# Reading side-chain changes in a minibinder for ATP synthase subunit delta

The target is ATP synthase subunit delta from Eubacteriales, or possibly one domain of it: MTATTAKYVRVLWELNAPVEDLENAAQIYQESPELQRVLTDPSVYKEEKHAVVDRIFPEKKLQNFMKILCDYSDVEYLEEIVEEYKMYANEHQSVVNATLRYVTAPDDNQLEGIKKFLLEEFDAHQVELEMIRDERLVGGFVLTANGREWDWSISGRIRGMQEQLGMVQSHHAEV

The starting design is a minibinder of 65 residues: MLSPRARFLRAMQAYFERLVRRRERRGERRPDGRDYSREEIAVVIARALYIAEGPRAAREYLREQ

Structure prediction before any mutation:
Amino acid sequence: MTATTAKYVRVLWELNAPVEDLENAAQIYQESPELQRVLTDPSVYKEEKHAVVDRIFPEKKLQNFMKILCDYSDVEYLEEIVEEYKMYANEHQSVVNATLRYVTAPDDNQLEGIKKFLLEEFDAHQVELEMIRDERLVGGFVLTANGREWDWSISGRIRGMQEQLGMVQSHHAEV
Amino acid sequence: MLSPRARFLRAMQAYFERLVRRRERRGERRPDGRDYSREEIAVVIARALYIAEGPRAAREYLREQ
């Protein structure tokens, strides 16, 4: 794996890029000598290469990645990048399984925040979240994963944590 | 023996190469970063769409051009 390939593999991993999307992109590129010619030609305007990418590839993350490759003249490494990413993902794929207990169900923003917290806390790639209504809670949430518990209930917040830390826009860790 | 899909994709590639050669013989290459004509780019996109989504997607794209 070259230094160039390694940096793109890390970017794709941080973006949680689906392996299947990248495999499809590599196949299209590999089967299209004329596309290869256009995307690697330094005399073609950046905007033209981007327009071609936008028309061929359906998903925004993939479009942006392909544009970056074009901008840095690295599209010729696409097949190597995808093969190394596939191996990297197979070695590092992890799923965190969690249970969220609530009285009032989280809205979409709260749910996204909870999932993001779990991905970061466990260095995971996917979240499987079980939602359980628990009328014994006064309010807020209690999150459980891998034998650990985070009490974001009203009782925990009243003890001063939320008021002092600005929980809505503060640290994701709430330590 | 090539499948109908493979023959069509090869024909599209050959057509692109003929367009490029004809333009190059005429000296029509432009240094302003538009080395490929609109028609040449359309063939590239249509062929890629054929590969990705099938012949209907390619035909619909070409009708729009």
């Amino acid at each position: 794996m070259t230094a160039t390939t390694a940096k793109y593999v890390r970017v794709l991993w941080e973006l949680n890029a689906p392996v299947e999307d990248l495999e499809n992109a590599a196949q299209i590129y590999q089967e299209s000598p004329e596309l290869q010619r256009v995307l690697t030609d330094p005399s073609v305007y950046k905007e033209e290469k981007h327009a071609v990418v936008d028309r061929i590839f359906p998903e925004k993350k993939l479009q942006n990645f392909m544009k970056i490759l074009c901008d840095y003249s690295d599209v010729e490494y696409l097949e190597e990048i995808v093969e190394e990413y596939k191996m990297y993902a197979n070695e590092h794929q992890s799923v965190v399984n969690a249970t969220l207990r609530y009285v009032t169900a989280p809205d979409d923003n709260q749910l996204e925040g909870i999932k993001k917290f779990l991905l970061e806390e466990f260095d995971a790639h996917q979240v499987e979240l079980e939602m359980i209504r628990d009328e014994r809670l006064v309010g807020g949430f209690v999150l459980t994963a891998n034998g650990r518990e985070w009490d974001w209930s009203i009782s925990g917040r009243i003890r001063g944590m939320q008021e002092q830390l600005g929980m809505v826009q503060s640290h994701h860790a709430e330590v | 023996m090539l499948s109908p899909r493979a023959r069509f994709l090869r024909a599209m590639q050959a057509y692109f190469e003929r367009l490029v050669r004809r333009r190059e013989r005429r000296g029509e290459r432009r240094p302003d970063g538009r080395d490929y004509s609109r028609e040449e780019i359309a063939v590239v996109i249509a062929r890629a769409l054929y590969i990705a989504e099938g012949p209907r997607a390619a035909r619909e794209y070409l009708r729009e051009q």

The site on the target combines hydrophobic helix residues (Ile28, Leu35, Val38, Val52, Ile56), charged ones (Glu31, Glu34, Arg37, Glu48, Arg55) and a loop bearing Asp41, Ser43, Val44 and Tyr45. The binder faces it with three helices and a loop. All structures and changes in binding here come from prediction, not experiment.

Each mutant is made from, and compared with, the best design so far, called the parent. The starting design is the first parent.

## 1. A48Y

Problem: Binder Ala48, in helix 2, rests against target Ile56. What happens when it becomes tyrosine?

Solution: The mutant is inferior by the score and is set aside. Its binding pose is uncertain, but a large ring may not fit where a methyl group meets the target.

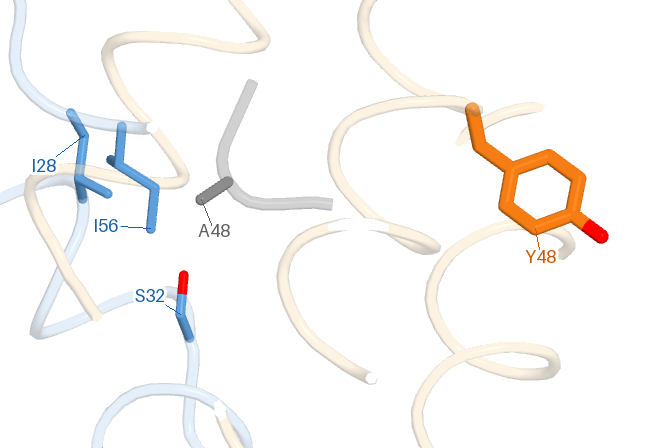
A48Y overlaid on the parent's pose near target Ile28, Ser32 and Ile56, with the old side chain gray, the new one orange and target residues blue. In every panel, a dashed line is a polar contact in that particular model; some don't hold up in repeat predictions, and the text doesn't count them.

## 2. G33R

Problem: Gly33, in the binder's loop, only grazes target Ser43, Val44 and Tyr45. How does arginine fare here?

Solution: This mutant is expected to be a weaker binder, so glycine stays. No reliable complex emerges. The loop may need glycine's small size or backbone freedom.

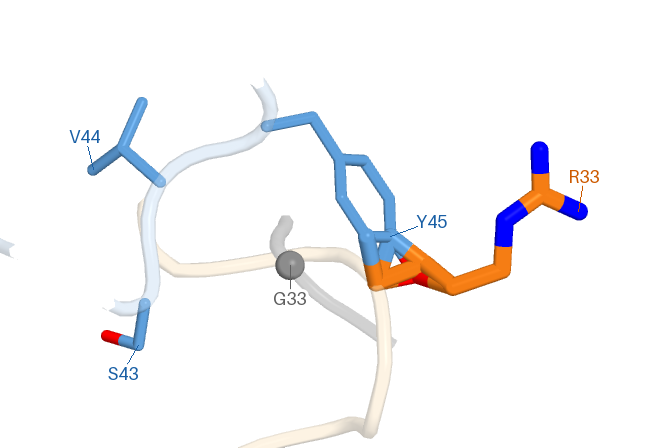
G33R beside target Ser43, Val44 and Tyr45.

## 3. R47K

Problem: Binder Arg47, in helix 2, hydrogen-bonds to the backbone of target Glu31, and both packs against and forms a salt bridge with target Glu34. What does lysine do in its place?

Solution: By the score, lysine is inferior, and arginine is kept. The new contacts cannot be assigned. Lysine preserves the charge, so arginine's reach and multiple hydrogen-bond donors probably matter.

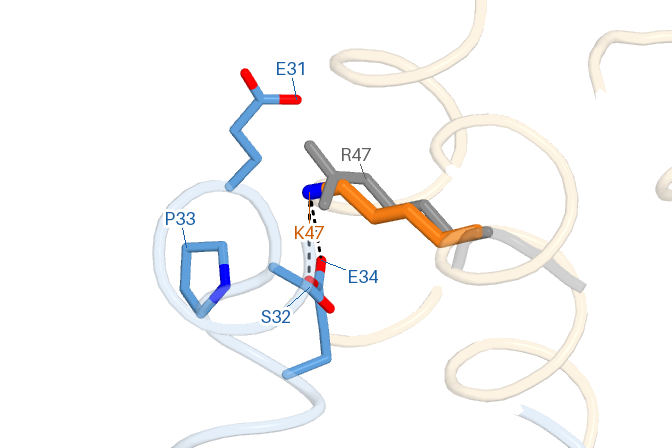
R47K with target Glu31, Ser32, Pro33 and Glu34.

## 4. I51G

Problem: Binder Ile51, in helix 2, lies against target Ile28 and Glu31. What follows from changing it to glycine?

Solution: A weaker binder is expected, and the parent stands. Although the pose is unresolved, glycine presumably gives up hydrophobic packing and may also loosen the helix.

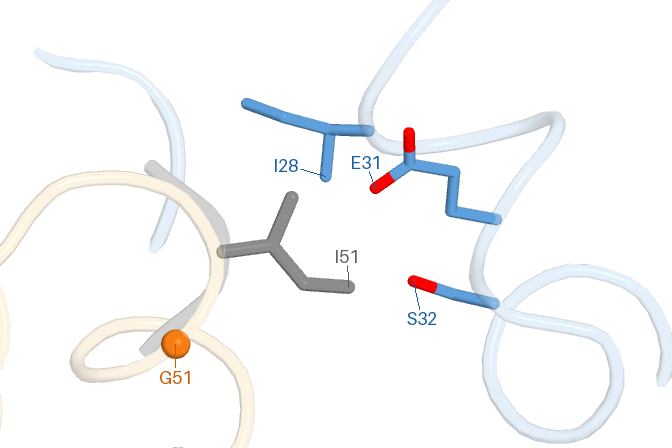
I51G overlaid on the parent's pose, near target Ile28, Glu31 and Ser32.

## 5. V20Y/G33Y

Problem: Binder Val20, in helix 1, brushes target Arg37, while binder Gly33 skims the target's loop. What if both become tyrosine?

Solution: The pair is inferior by the score and is dropped. There is no dependable pose, and neither mutation is isolated. Bulk at position 33 may contribute, as the G33R result suggests.

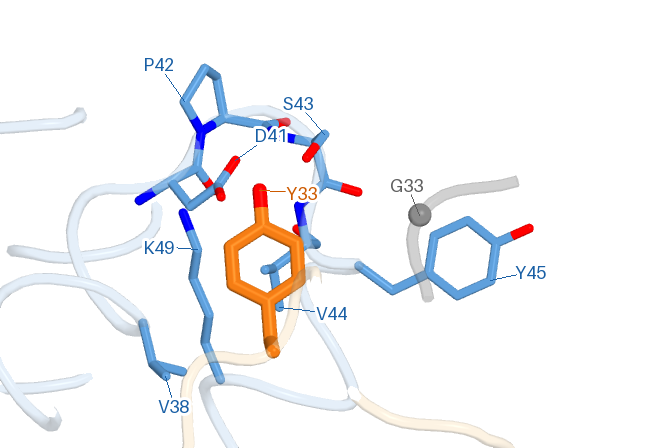
G33Y overlaid on the parent's pose, among target residues including Ser43, Val44 and Tyr45.

## 6. I41R

Problem: Binder Ile41, in helix 2, contacts target Val38 and Val52. How does arginine compare?

Solution: Arginine is expected to make a weaker binder and is not kept. Its placement is uncertain, but burying a charge between two valines is likely to be costly.

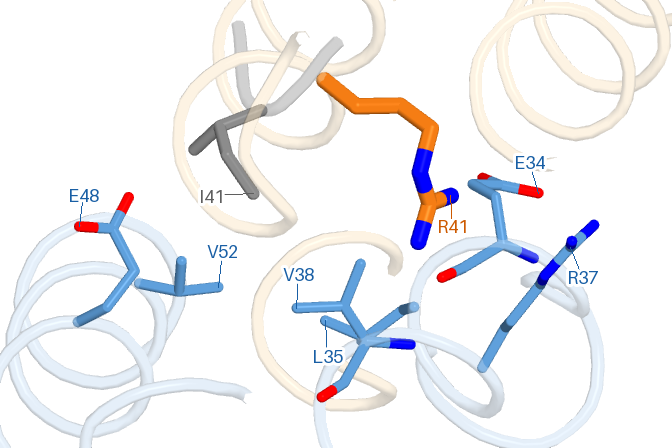
I41R overlaid on the parent's pose, with target residues including Val38, Glu48 and Val52.

## 7. I45M/I51T

Problem: In binder helix 2, Ile45 meets target Val52 and Arg55, and Ile51 meets target Ile28 and Glu31. What is the effect of methionine and threonine, respectively?

Solution: The parent remains superior by the score. The mutant has no trustworthy pose. Flexible methionine or small, polar threonine could pack less well, but their effects cannot be separated.

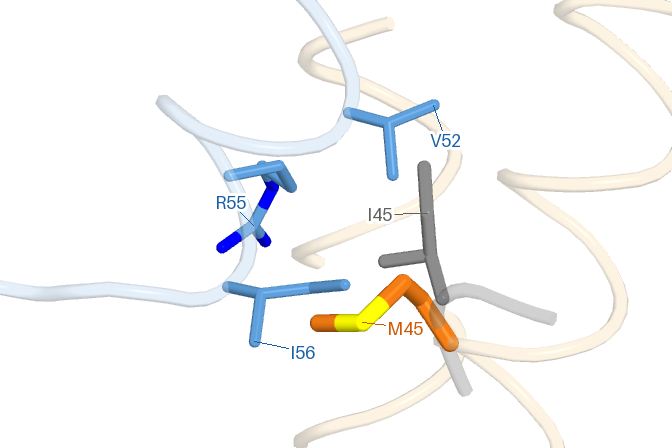
I45M overlaid on the parent's pose, near target Val52, Arg55 and Ile56.

## 8. D32L/Y36L

Problem: In the binder's loop, Asp32 hardly reaches target Tyr45, whereas Tyr36 lies on target Val38 and Val44 and hydrogen-bonds to target Asp41. What if both become leucine?

Solution: The mutant is expected to be a weaker binder and is discarded. Its contacts are unknown. Losing the tyrosine's ring and hydroxyl is a plausible cause, though D32L may contribute.

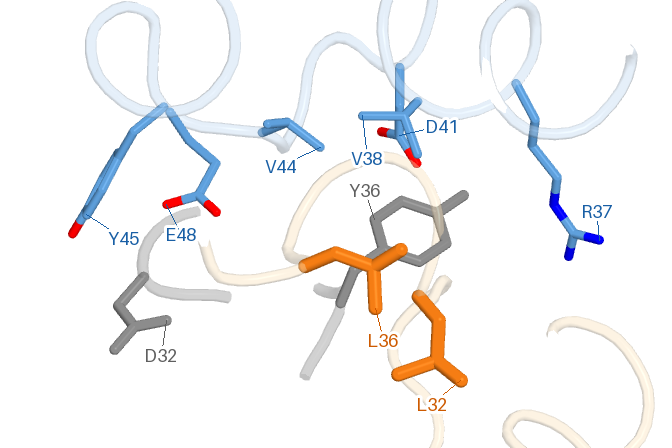
D32L/Y36L overlaid on the parent's pose, with target residues including Val38, Asp41, Val44 and Tyr45.

## 9. R5K/V44F

Problem: Binder Arg5, in helix 1, forms a salt bridge with target Glu31, and binder Val44, in helix 2, sits against target Glu34 and Leu35. How do lysine at 5 and phenylalanine at 44 fare?

Solution: Together they are inferior by the score, and neither is retained. No clear binding arrangement is predicted. The ring may crowd the target's helix, or lysine may pair less well with target Glu31.

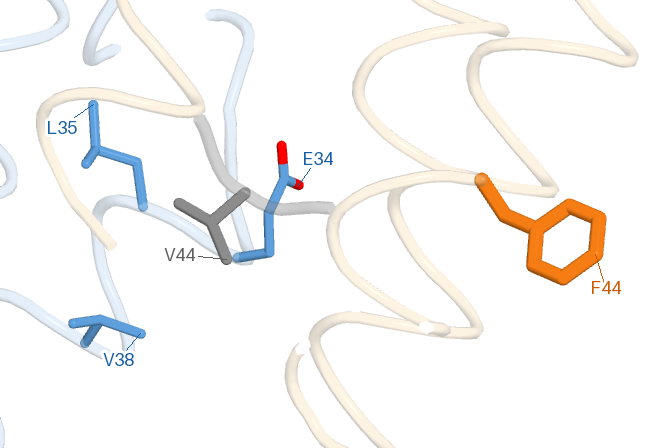
V44F overlaid on the parent's pose, near target Glu34, Leu35 and Val38.

## 10. R47Y

Problem: Binder Arg47 links the backbone of target Glu31 with the side chain of target Glu34. What does tyrosine do here?

Solution: A weaker binder is expected, so the parent is unchanged. The pose is unreliable, but neutral tyrosine cannot form the salt bridge, which may be part of the cost.

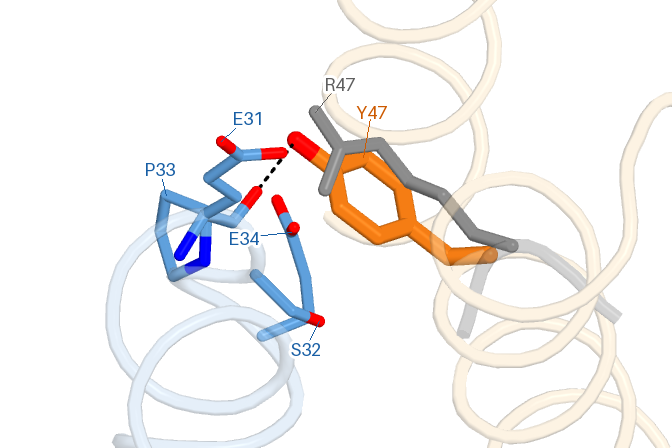
R47Y with target Glu31, Ser32, Pro33 and Glu34.

## 11. Q13S/I41L

Problem: Binder Gln13, in helix 1, leans on target Pro33, and binder Ile41 touches target Val38 and Val52. What comes of serine at 13 and leucine at 41?

Solution: This mutant is far superior by the score and becomes the parent. Ser13 hydrogen-bonds to target Glu34, while Leu41 keeps the contact with target Val38 but not Val52. Binder Arg47 stops packing against target Glu34, though their salt bridge remains. The new hydrogen bond, a better hydrophobic fit or both could explain the gain.

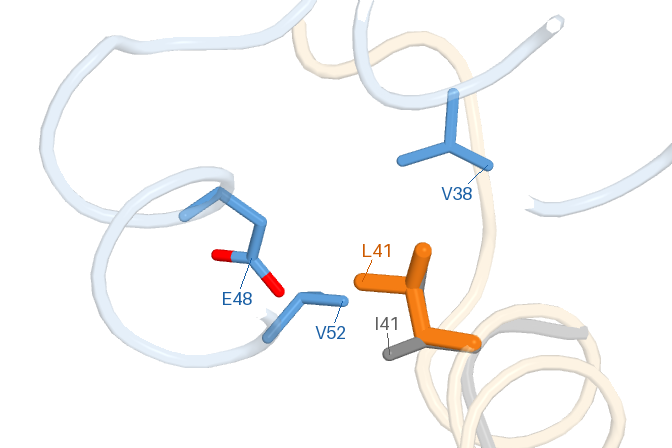
I41L with target Val38, Glu48 and Val52.

## 12. R34H

Problem: In this parent, binder loop residue Arg34 contacts target Tyr45 and Glu48, forming a salt bridge with the latter. How does histidine compare?

Solution: The mutant is expected to be a stronger binder and is carried forward. His34 packs against target Glu48 and hydrogen-bonds to it. A shorter, less flexible side chain may be easier to hold in place, but the contacts alone do not explain the gain.

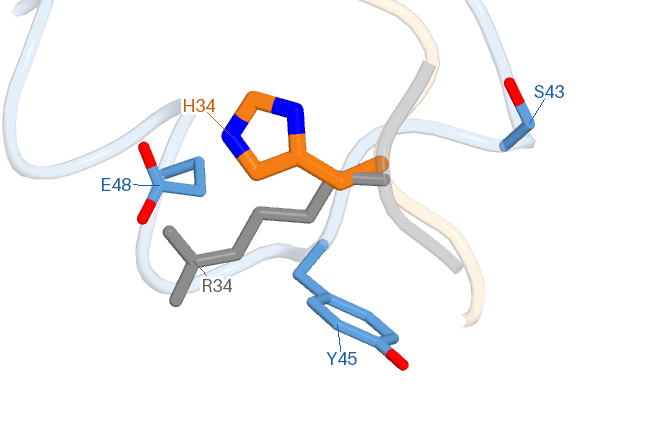
R34H with target Ser43, Tyr45 and Glu48.

## 13. I45Y/I51R

Problem: Binder Ile45 now touches target Val52, Arg55 and Ile56, and binder Ile51 still touches target Ile28 and Glu31. What if they become tyrosine and arginine, respectively?

Solution: By the score the result is far inferior, and both isoleucines stay. The mutant cannot be placed with confidence. Either mutation could disrupt packing that seems suited to isoleucine's shape and nonpolar character.

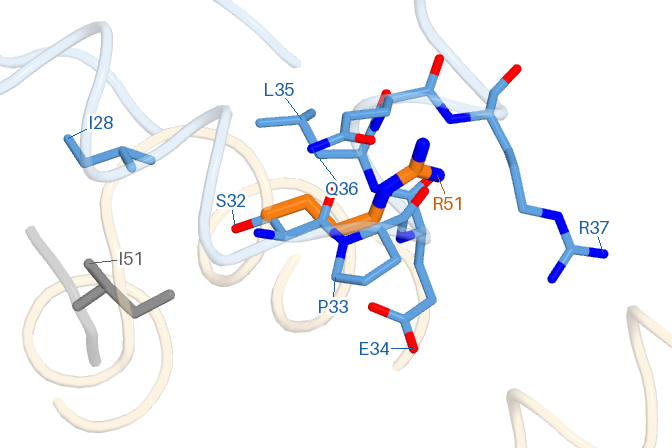
I51R overlaid on the parent's pose, with target residues including Ile28, Ser32 and Leu35.

## 14. D35R

Problem: Binder loop residue Asp35 lies close to target Asp41, which carries the same charge. What happens with arginine?

Solution: The mutant is superior by the score and takes over as parent. Arg35 forms a salt bridge with target Asp41 and rests on target Val44. Turning repulsion into attraction probably outweighs the new proximity to positively charged target Arg37.

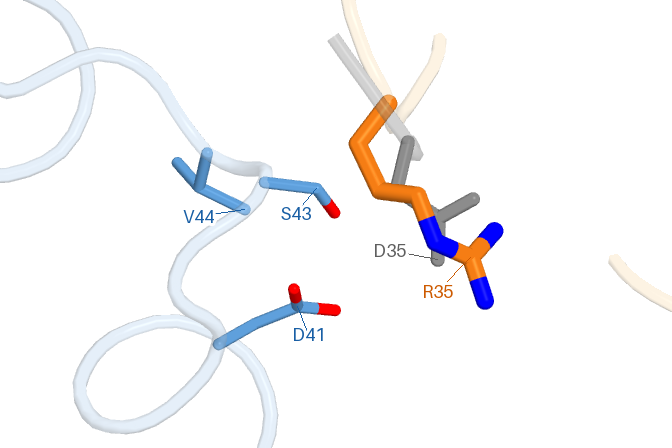
D35R with target Asp41, Ser43 and Val44.

## 15. V44I

Problem: Binder Val44 contacts target Glu34 and Leu35. What is the effect of isoleucine, one carbon larger?

Solution: A much weaker binder is expected, so valine remains. Ile44 keeps both contacts and adds target Val38, so lost contacts do not explain the drop. The space may be too tight for a larger residue, which would also fit R5K/V44F.

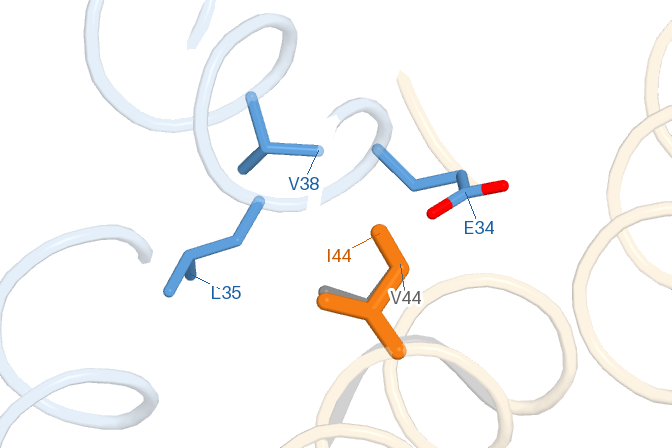
V44I with target Glu34, Leu35 and Val38.

## 16. Y36Q

Problem: In the current parent, binder Tyr36 lies against target Val38 and Val44. How does glutamine fare?

Solution: Glutamine is far inferior by the score and is rejected. No firm pose shows its contacts. A polar amide probably covers the two valines poorly, and D32L/Y36L is also consistent with a preference for the ring.

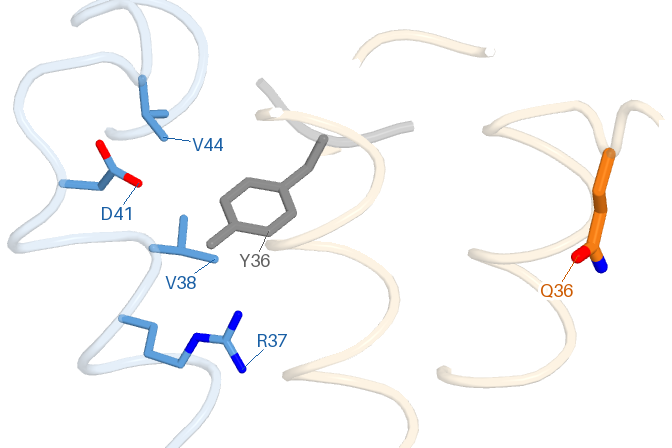
Y36Q overlaid on the parent's pose, near target Arg37, Val38, Asp41 and Val44.

## 17. R47V

Problem: Binder Arg47 retains its hydrogen bond to the target Glu31 backbone and its salt bridge with target Glu34. What does valine do?

Solution: This mutant is expected to be a far weaker binder, and the parent is kept. Val47 makes neither interaction and only grazes target Ser32. Elsewhere, binder Tyr36 gains a hydrogen bond to target Arg37, and binder Glu17 is no longer close to target Glu34, but these changes apparently cannot offset the loss.

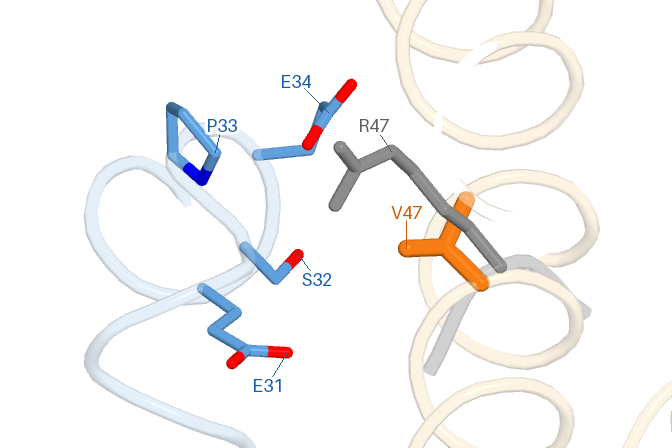
R47V with target Glu31, Ser32, Pro33 and Glu34.

## The resulting design

The best design of the series carries Q13S/R34H/D35R/I41L: MLSPRARFLRAMSAYFERLVRRRERRGERRPDGHRYSREELAVVIARALYIAEGPRAAREYLREQ

It is far superior to the starting design by the score, and its interface is predicted with confidence.

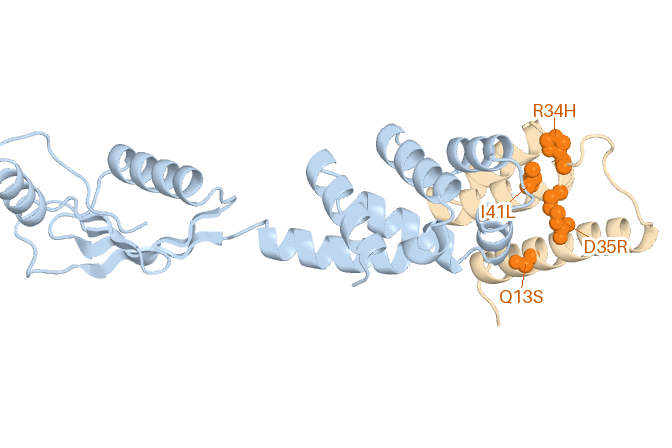
The whole final complex, with the target pale blue, the binder pale orange and the side chains that differ from the start as orange spheres.

## What the target wants from a binder

The predictions favor a closely fitted hydrophobic face on binder helix 2, where Leu41, Val44, Ile45, Ala48, Ile51 and Ala52 cover target Ile28, Leu35, Val38, Val52 and Ile56. They favor arginine at binder position 47, which reaches both the target Glu31 backbone and target Glu34. Binder Ser13 also bonds to that Glu34, although its benefit cannot be separated from that of Leu41.

In the binder's loop, the preferred residues are glycine at 33, histidine at 34 facing target Glu48, arginine at 35 facing target Asp41, and tyrosine at 36 over target Val38 and Val44. Binder Arg5, Glu17 and Glu64 add modelled salt bridges to target Glu31, Arg37 and Arg55, respectively, but none is tested alone.

The predictions argue against extra bulk at binder positions 33, 44 and 48, a positive charge at 41, removing the side chain at 51, losing the ring at 36, and replacing Arg47, even with lysine.